Shaping a minibinder for the UPF0178 protein SE_0451

The binder covers a patch of SE_0451, from Staphylococcus epidermidis, that centres on an exposed β-strand. On one side lies a loop bearing phenylalanines and glutamines, and on the other a helix with both charged and nonpolar side chains.

The target sequence is: MKTNVIIDGDACPVVNSVIELTKGTGIFVTILRSFSHFSQQIQPEHVKIVYVDDGPDAVDYKIVELASNNDIVITQDYGLASLLIDKVHTVMHHKGNIYHSNNIQSLLDQRYLNAQIRRRGGRHKGPPPFTTEDRLKFEHAFRKIINQI

The starting binder, 94 residues long, is: GLVVLEEDAAPNEIAFTHDGQRYEIVQDGARGSAYLVRGPPEAPPPPASRLTREQRRELRRELRREEREAEREGRSLASVLRRVRRRMARFRRQ

Predicted structure:
């Protein structure tokens, strides 16, 4: 059975980490991007890029369609994660946290409340910058997962 | 860049090589769209519908024509793929 790592790629800071850590392992990488980010930049042979329309949910729906039970999905979208938890091997955030059925509903509730605050003109603090510590945390967690497969 | 068409692509797609890179334009009839895959063959997405043989020939001719015109006009490969993708998305299997 072949493991595929599927990345929600338009705003993912760990794409290169995943490519490097999977090189030579027999694990393949599929990167989902909007077509507006089309690029002819060459990628290693284990990497595939799927470009979809720029619609707000087009990437999400394609990931759900592509994903299978052996796959690892990397996304910051809690809504997408909730659709995938019972369908794939692992769903990870790019900061190294693993989504669980235990925590996903509370994360979704917080996302809904933050969207309502923005619509009412309230202030919601944006996400913090992605740091070297964040990258190392992701890489350690990811390496642990791919070594178990 | 020269577009080199593949003859044996799956019924819901056209496949080609341009500047040493392989591409597939794939119809997603369930969503009324078409997406682009770049990379080695054996992409896993299942088709929701199929193009007819005549529609595939029309798209392949359009791809070559659009690429020649884009080169002459200085337009990008992305502009060519956007037009061919849009056309493919509108075809439905009868």
């Amino acid at each position: 059975m072949k493991t595929n790592v599927i990345i929600d790629g338009d705003a993912c800071p760990v794409v290169n980490s995943v490519i490097e850590l999977t090189k030579g392992t027999g694990i393949f990488v599929t990167i989902l991007r909007s077509f507006s980010h089309f690029s002819q930049q060459i990628q290693p042979e284990h990497v595939k890029i799927v470009y979809v329309d720029d619609g707000p949910d087009a990437v999400d729906y394609k990931i759900v369609e592509l994903a299978s039970n052996n796959d690892i999905v990397i996304t910051q979208d809690y809504g997408l994660a909730s659709l995938l938890i019972d369908k794939v091997h692992t769903v990870m955030h790019h900061k190294g946290n693993i989504y669980h059925s235990n925590n996903i509903q509370s994360l979704l509730d917080q996302r809904y409340l933050n969207a309502q605050i923005r619509r009412r003109g309230g202030r919601h603090k944006g996400p913090p910058p992605f740091t070297t510590e964040d990258r190392l945390k992701f890489e350690h967690a990811f390496r642990k997962i791919i070594n178990q497969i | 860049g020269l577009v080199v068409l593949e003859e044996d692509a799956a019924p819901n797609e056209i496949a080609f090589t341009h500047d040493g890179q392989r591409y597939e334009i794939v119809q997603d009839g369930a969503r009324g769209s078409a997406y682009l895959v770049r990379g080695p063959p054996e992409a896993p997405p299942p088709p929701a519908s199929r193009l007819t043989r005549e529609q595939r020939r029309e798209l392949r001719r359009e791809l070559r024509r659009e690429e020649r015109e884009a080169e002459r006009e200085g337009r990008s490969l992305a502009s060519v793929l956007r037009r061919v993708r849009r056309r493919m998305a509108r075809f439905r299997r009868q």

All structures here are computer models, and the binding outcomes are predicted from them rather than measured. Every swap is made in the binder, on the running best, which is initially the starting design.

1. Is Arg38→Gln + Pro45→Leu bad news for binding? The binder's Arg38 pairs its backbone with target Ile49 and hydrogen-bonds to the backbone of target Ser39, Gln40 and Gln41, while Pro45 has no steady contact. Yes, predicted binding weakens. Gln38 keeps the Ile49 and Gln41 bonds and adds one to target Tyr51, but loses Ser39 and Gln40. Leu45 only grazes target Lys48 and Leu66. A looser hold on the target's loop may be the cost.

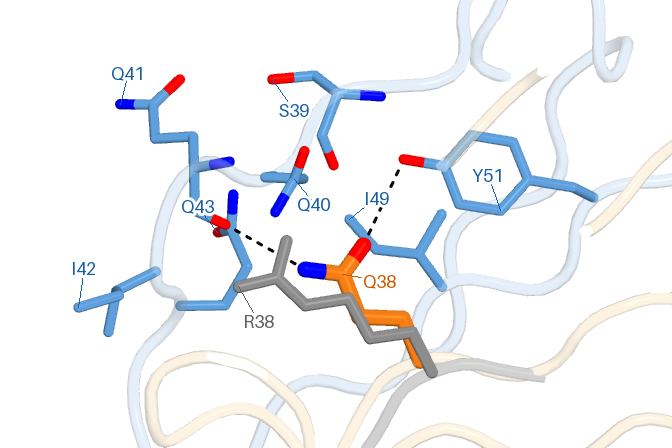
Arg38→Gln beside target Ser39, Gln40, Gln41 and Tyr51, with the old side chain gray, the new one orange and target residues blue. Throughout, dashed lines are the polar contacts of just the one model drawn; a bond that most other predictions lack is treated as absent in the text.

2. How does Arg38→Met + Gln94→Arg, which replaces the same arginine and the binder's non-contacting last residue, affect the thermodynamic favourability of binding? It is predicted to stay about the same, so the starting design remains. Met38 gives up the loop hydrogen bonds but lies against target Gln40 and Tyr51, still paired with Ile49, and Arg94 makes no steady contact. Nonpolar packing may compensate for the lost bonds.

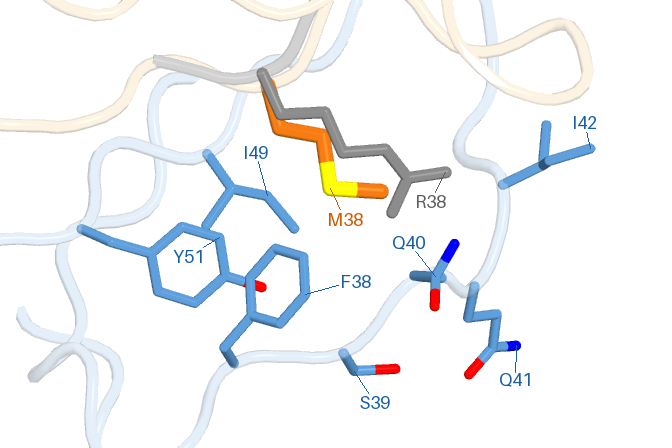
Arg38→Met among target Gln40, Ile49 and Tyr51.

3. Would you expect Arg38→Met + Glu42→Leu to destabilise the complex, given that the binder's loop residue Glu42 only brushes target Lys48? No, the complex is likely stabilised, and this becomes the running best. Met38 sits as before, while Leu42 rests against Lys48, plausibly along the lysine's hydrocarbon stem. Comparison with the previous variant suggests that the leucine helps, although it is not tested alone.

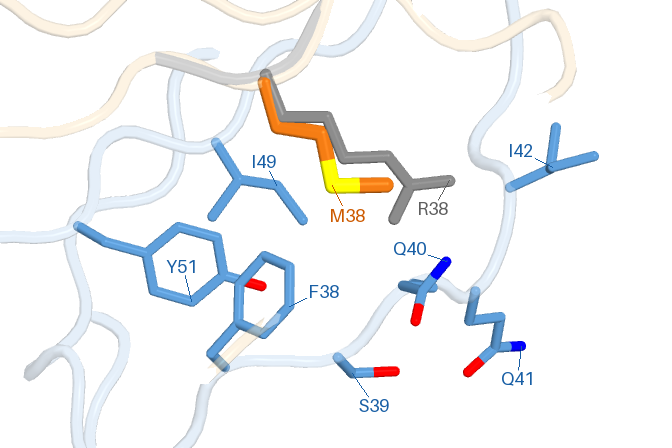
Arg38→Met with target Phe38, Gln40, Ile49 and Tyr51.

4. The binder's Tyr23, on a strand, touches target Phe38, and its helical Arg85 lies on target Phe35 while forming a salt bridge with Asp53. Does Tyr23→Thr + Arg85→Tyr spell trouble? Yes, modelled binding is weaker. Thr23 has no steady contact, and Tyr85 hydrogen-bonds to Asp53 but gives up the charge pair and Phe35. Binder Leu36 also leaves both phenylalanines, so poorer cover of these rings is a likely factor.

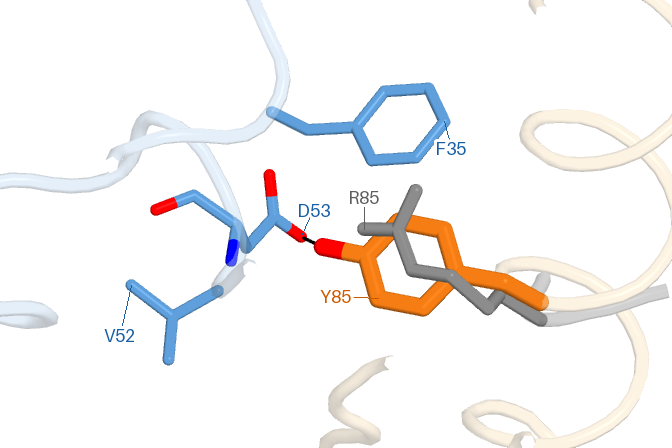
Arg85→Tyr near target Phe35, Val52 and Asp53.

5. In one binder loop, Pro40 skims target Glu45, Val47 and Lys48, and Leu42 leans on Lys48. What does Pro40→Gln + Leu42→Glu do to the favourability of binding? It goes down in the prediction. The binder's new Gln40 meets target Glu45, while Glu42 sits against target Phe28 instead of pairing with the lysine. Losing both proline's stiffness and leucine's nonpolar contact may seat this loop less well.

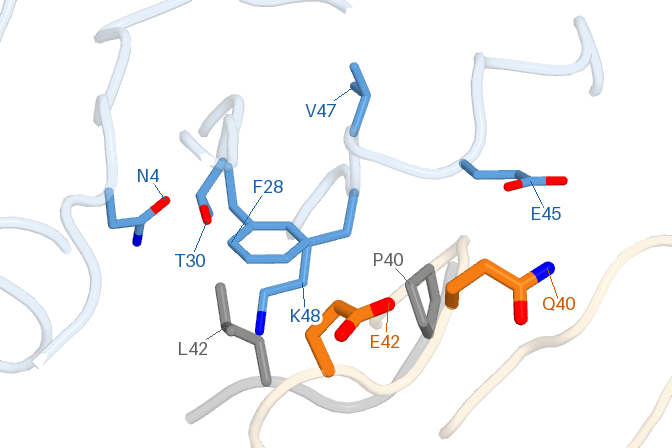
Pro40→Gln + Leu42→Glu with target Phe28, Glu45, Val47 and Lys48.

6. Should Arg31→Phe + Ala78→Ile destabilise the complex? The binder's Arg31 reaches from a loop to target Tyr61, and its helical Ala78 nestles against target Phe35 and Phe38. Yes, the complex is likely destabilised. Phe31 finds no steady partner, Ile78 keeps only Phe38, and binder Tyr23 and Leu81 lose contact with target Phe38 and Phe35 respectively. The branched isoleucine may be too bulky for this spot.

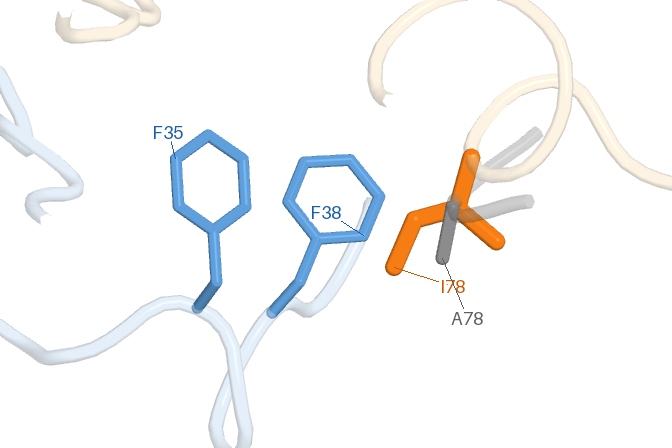
Ala78→Ile next to target Phe35 and Phe38.

7. Is Glu24→Arg + Arg75→Lys + Val84→Ala bad news, when none of these binder residues steadily touches the target? Yes, binding is predicted to suffer. The replacements make no steady contact either, so the interface does not explain the result.

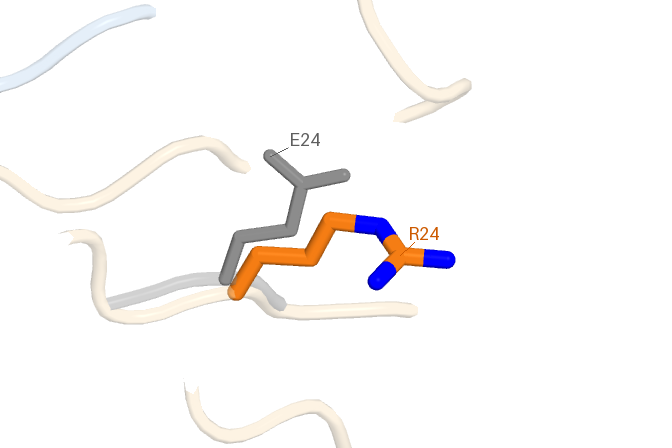
Glu24→Arg, with no target residue near enough to draw.

8. Ala30→Asp + Glu67→Val + Arg75→Lys alters two loop positions and a helix position, all without lasting target contact. How does the favourability of binding respond? It is computed to rise, making this the running best. The new side chains still make no steady contact, but binder Tyr23 and Leu77 gain hydrogen bonds to target Gln40, and Met38 reaches target Phe38. The effect seems indirect, and no single swap can take the credit.

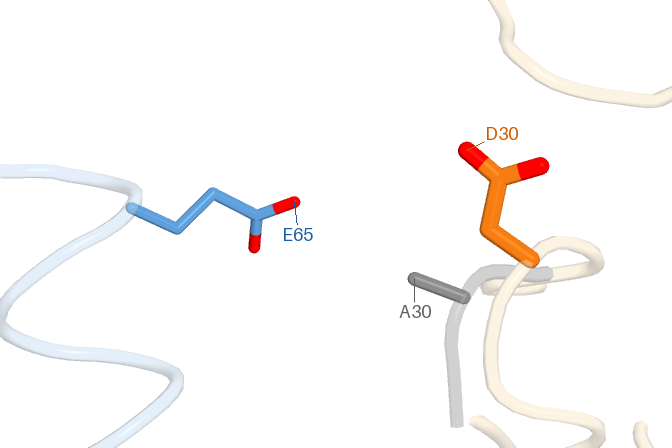
Ala30→Asp with target Glu65.

9. Would you expect Ala48→Ser + Thr52→Ser, at binder loop positions with no steady target partner, to destabilise the complex? No, stability likely stays about the same, and the running best is kept. Neither serine engages the target. Binder Arg31 gains a salt bridge to target Glu65 but also nears the like charge of Lys62, effects that may cancel.

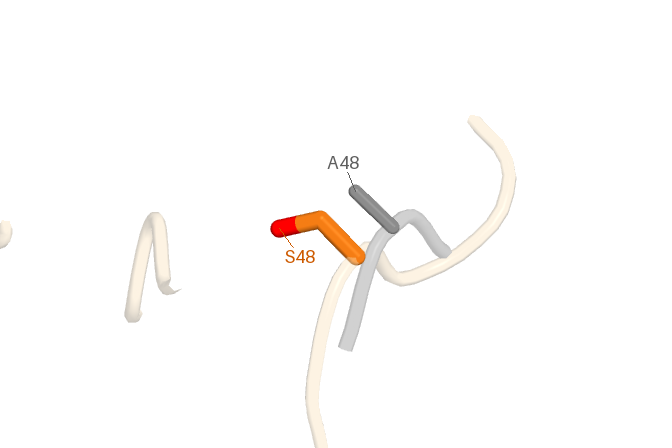
Ala48→Ser, with no target residue within drawing range.

10. The binder's strand residue Tyr35 lies across target Val50, Val52 and Lys62. Of its loop residues, Ser76 grazes target Gln40 and Asp19 has no steady partner. Is Asp19→Ile + Tyr35→Glu + Ser76→Leu bad for binding? Yes, predicted binding is far weaker. Glu35 forms a salt bridge with Lys62, but binder Asp28 loses its own. The glutamate also leaves Val50 and approaches the negative target Glu65, while Ile19 and Leu76 hold nothing. This partly nonpolar patch probably suits a ring better than a charge.

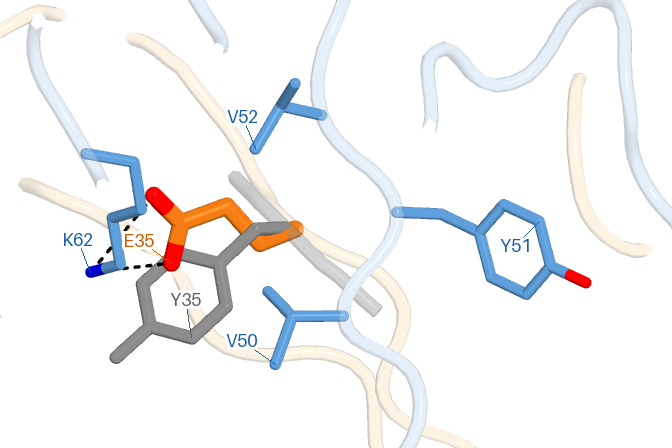
Tyr35→Glu facing target Val50, Val52 and Lys62.

11. How is the favourability of binding affected by Leu77→Gly + Leu81→Phe + Arg85→Asn? Along this binder helix, Leu77 contacts target Gln40, Leu81 covers target Phe35 and Phe38, and Arg85 meets target Phe35 and Asp53. Predicted favourability falls sharply. The binder cannot be placed reliably, so its new contacts are unknown. Glycine and asparagine may weaken the helix, and phenylalanine may crowd the target's rings.

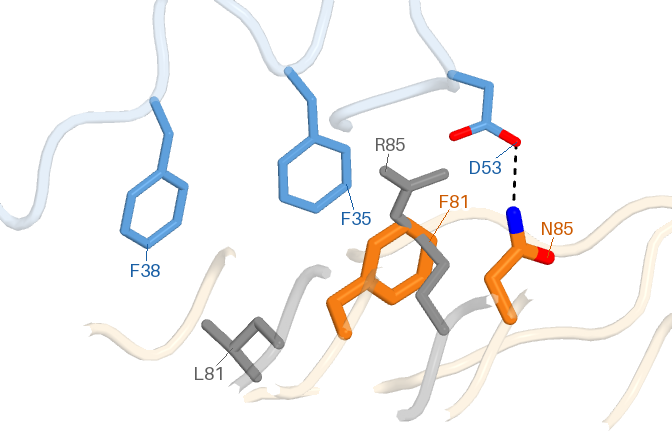
Leu81→Phe + Arg85→Asn with target Phe35, Phe38 and Asp53.

12. The binder's Met38 now touches target Phe38, Gln40 and Tyr51, and its Pro41 makes a backbone hydrogen bond to target Lys48. Would Met38→Gln + Pro41→Ala make the complex less stable? Yes, that is the prediction. Ala41 preserves the Lys48 bond. Gln38 hydrogen-bonds to target Ser39 and Tyr51 but leaves Phe38 and Gln40, suggesting that polar bonds do not repay the lost packing, though a more flexible loop could also matter.

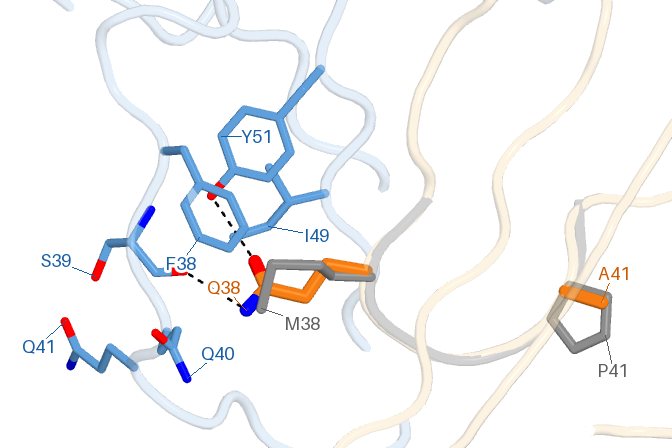
Met38→Gln + Pro41→Ala near target Phe38, Ser39, Gln40 and Tyr51.

13. Is Arg31→Leu + Pro41→Tyr + Arg85→Trp bad news? Here binder Arg31 touches target Tyr61, Pro41 bonds to target Lys48, and Arg85 spans target Phe35 and Asp53. Yes, it is very bad news for predicted binding. Leu31 retains Tyr61, but Tyr41 loses its hold. Trp85 spreads over target Phe35, Tyr51, Val52 and Asp53, with a hydrogen bond replacing the salt bridge. That broader contact apparently cannot offset the losses, which include binder Leu81's contact with Phe35.

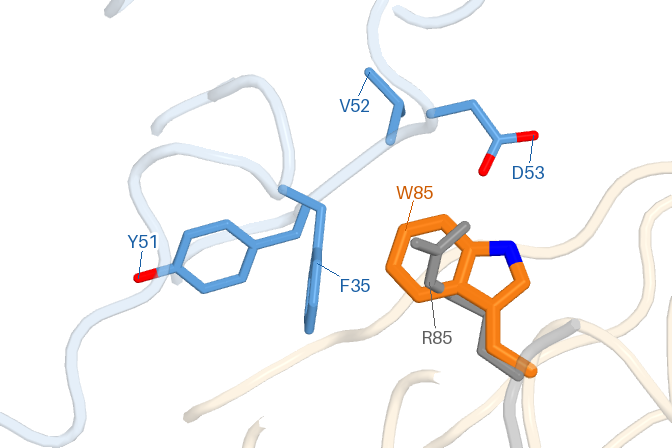
Arg85→Trp beside target Phe35, Tyr51, Val52 and Asp53.

14. The binder's Val37 rests on target Lys48, its Gly39 skims target Val47 and Lys48, and its Leu81 covers the target's phenylalanine pair. What happens to the favourability of binding with Val37→Glu + Gly39→Phe + Leu81→Ile? It is computed to drop steeply, and no trustworthy arrangement emerges. Added charge on the pairing strand, bulk just beyond it or branching in the helix could each be responsible.

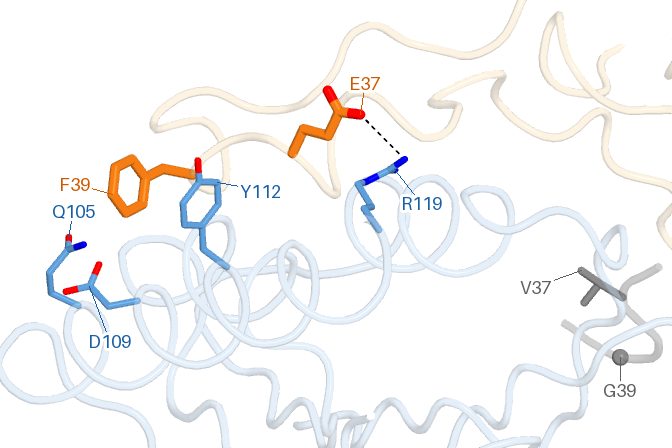
Val37→Glu + Gly39→Phe, with the old binder laid onto the new pose, near target Gln105, Asp109, Tyr112 and Arg119.

15. Would you expect Gly39→Tyr + Pro40→Ile + Arg85→Tyr to destabilise the complex? Binder Gly39 brushes the target strand, Pro40 lies on target Lys48, and Arg85 pairs with target Asp53. Yes, the complex is likely much less stable, and the model is too uncertain to give contacts. This again puts a ring at binder position 39, hinting that glycine's small size or flexibility matters, but the other swaps may share the blame.

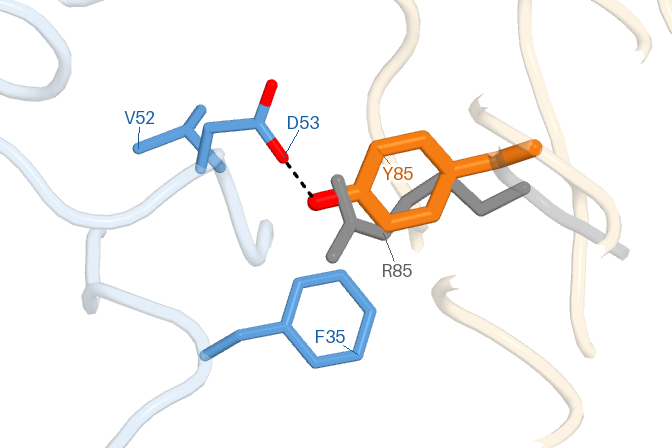
Arg85→Tyr with target Phe35, Val52 and Asp53.

16. Does Tyr35→Gln + Leu42→Gln + Ser49→Ala bode ill for binding? Binder Tyr35 covers target Val50, Val52 and Lys62, Leu42 touches target Lys48 and Val50, and Ser49 has no steady contact. Yes, expected binding is far poorer. Gln35 and Gln42 hydrogen-bond to Lys62 and Lys48 respectively but abandon the valines, and binder Asp28 loses its salt bridge. Trading nonpolar cover for hydrogen bonds that compete with water is probably a poor bargain.

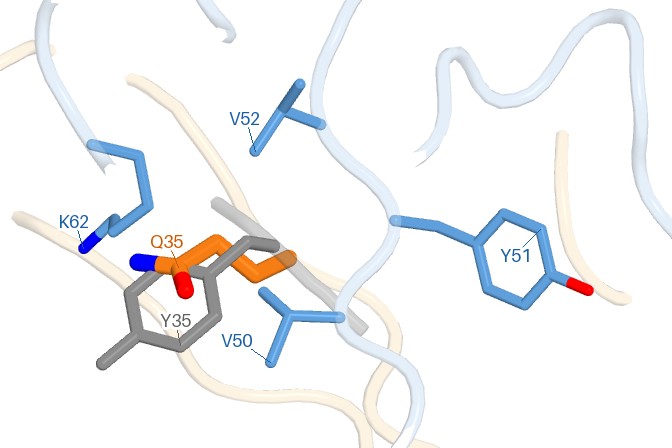
Tyr35→Gln opposite target Val50, Val52 and Lys62.

17. How does Gly1→Asp + Val4→Ile + Gly29→Ala, at binder loop and strand positions lacking steady target contact, affect the favourability of binding? It is predicted to go up, and this variant becomes the running best. The new residues do not engage the target, while binder Tyr23 loses its bond to target Gln40 and Met38 leaves target Phe38. The contacts do not explain the gain, though a firmer binder fold is one possibility.

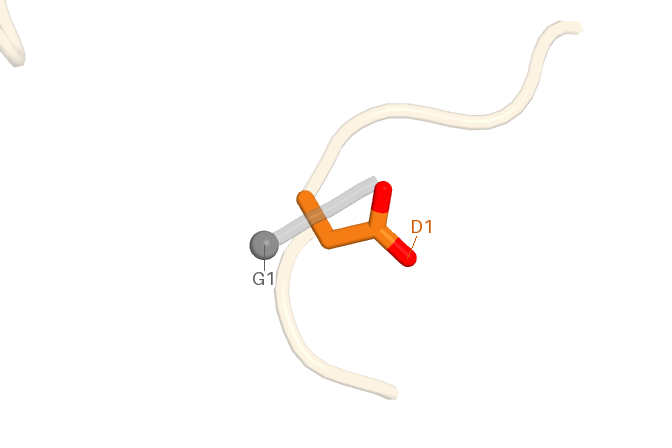
Gly1→Asp, with no target residue close enough to show.

The overall best is variant 17, which carries Arg38→Met + Glu42→Leu, Ala30→Asp + Glu67→Val + Arg75→Lys, and Gly1→Asp + Val4→Ile + Gly29→Ala. It is predicted to bind far better than the starting design, with moderate confidence in the modelled interface.

Its sequence is: DLVILEEDAAPNEIAFTHDGQRYEIVQDADRGSAYLVMGPPLAPPPPASRLTREQRRELRRELRREVREAEREGKSLASVLRRVRRRMARFRRQ

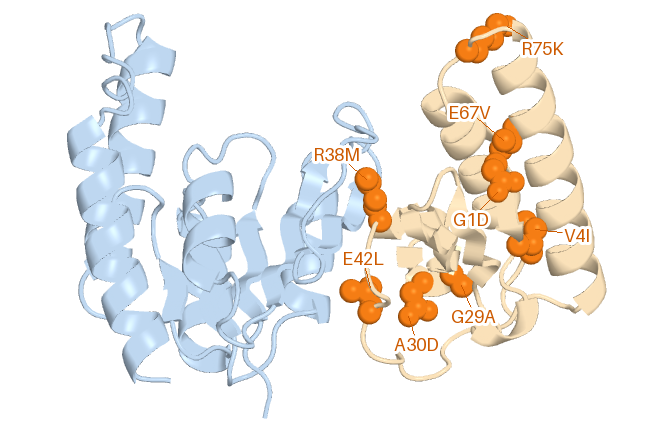
The whole final complex, with the target pale blue, the binder pale orange and side chains that differ from the start as orange spheres.

The predictions favour a binder strand whose backbone pairs with target Tyr51 and Ile49 through positions 36 and 38, surrounded by largely nonpolar side chains. In the binder, that means an aromatic Tyr35 over target Val50 and Val52, Met38 against target Gln40 and Tyr51, and Pro40, Pro41 and Leu42 around target Lys48. Binder Tyr23, Leu36, a small Ala78, Leu81 and Arg82 together cover the target's Phe35 and Phe38. Salt bridges flank this core, from binder Asp28 to target Lys62 and from binder Arg85 to target Asp53.

Because the swaps come in groups, the warnings are inferences. The predictions disfavour variants with glutamate or glutamine at binder position 35 or 42, glutamine at 38, bulk at 39 or 78, phenylalanine or isoleucine at 81, or an uncharged residue at 85. Swaps away from the interface can move predicted binding either way, so they are worth exploring while the strand pairing, nonpolar cover and salt bridges are kept intact.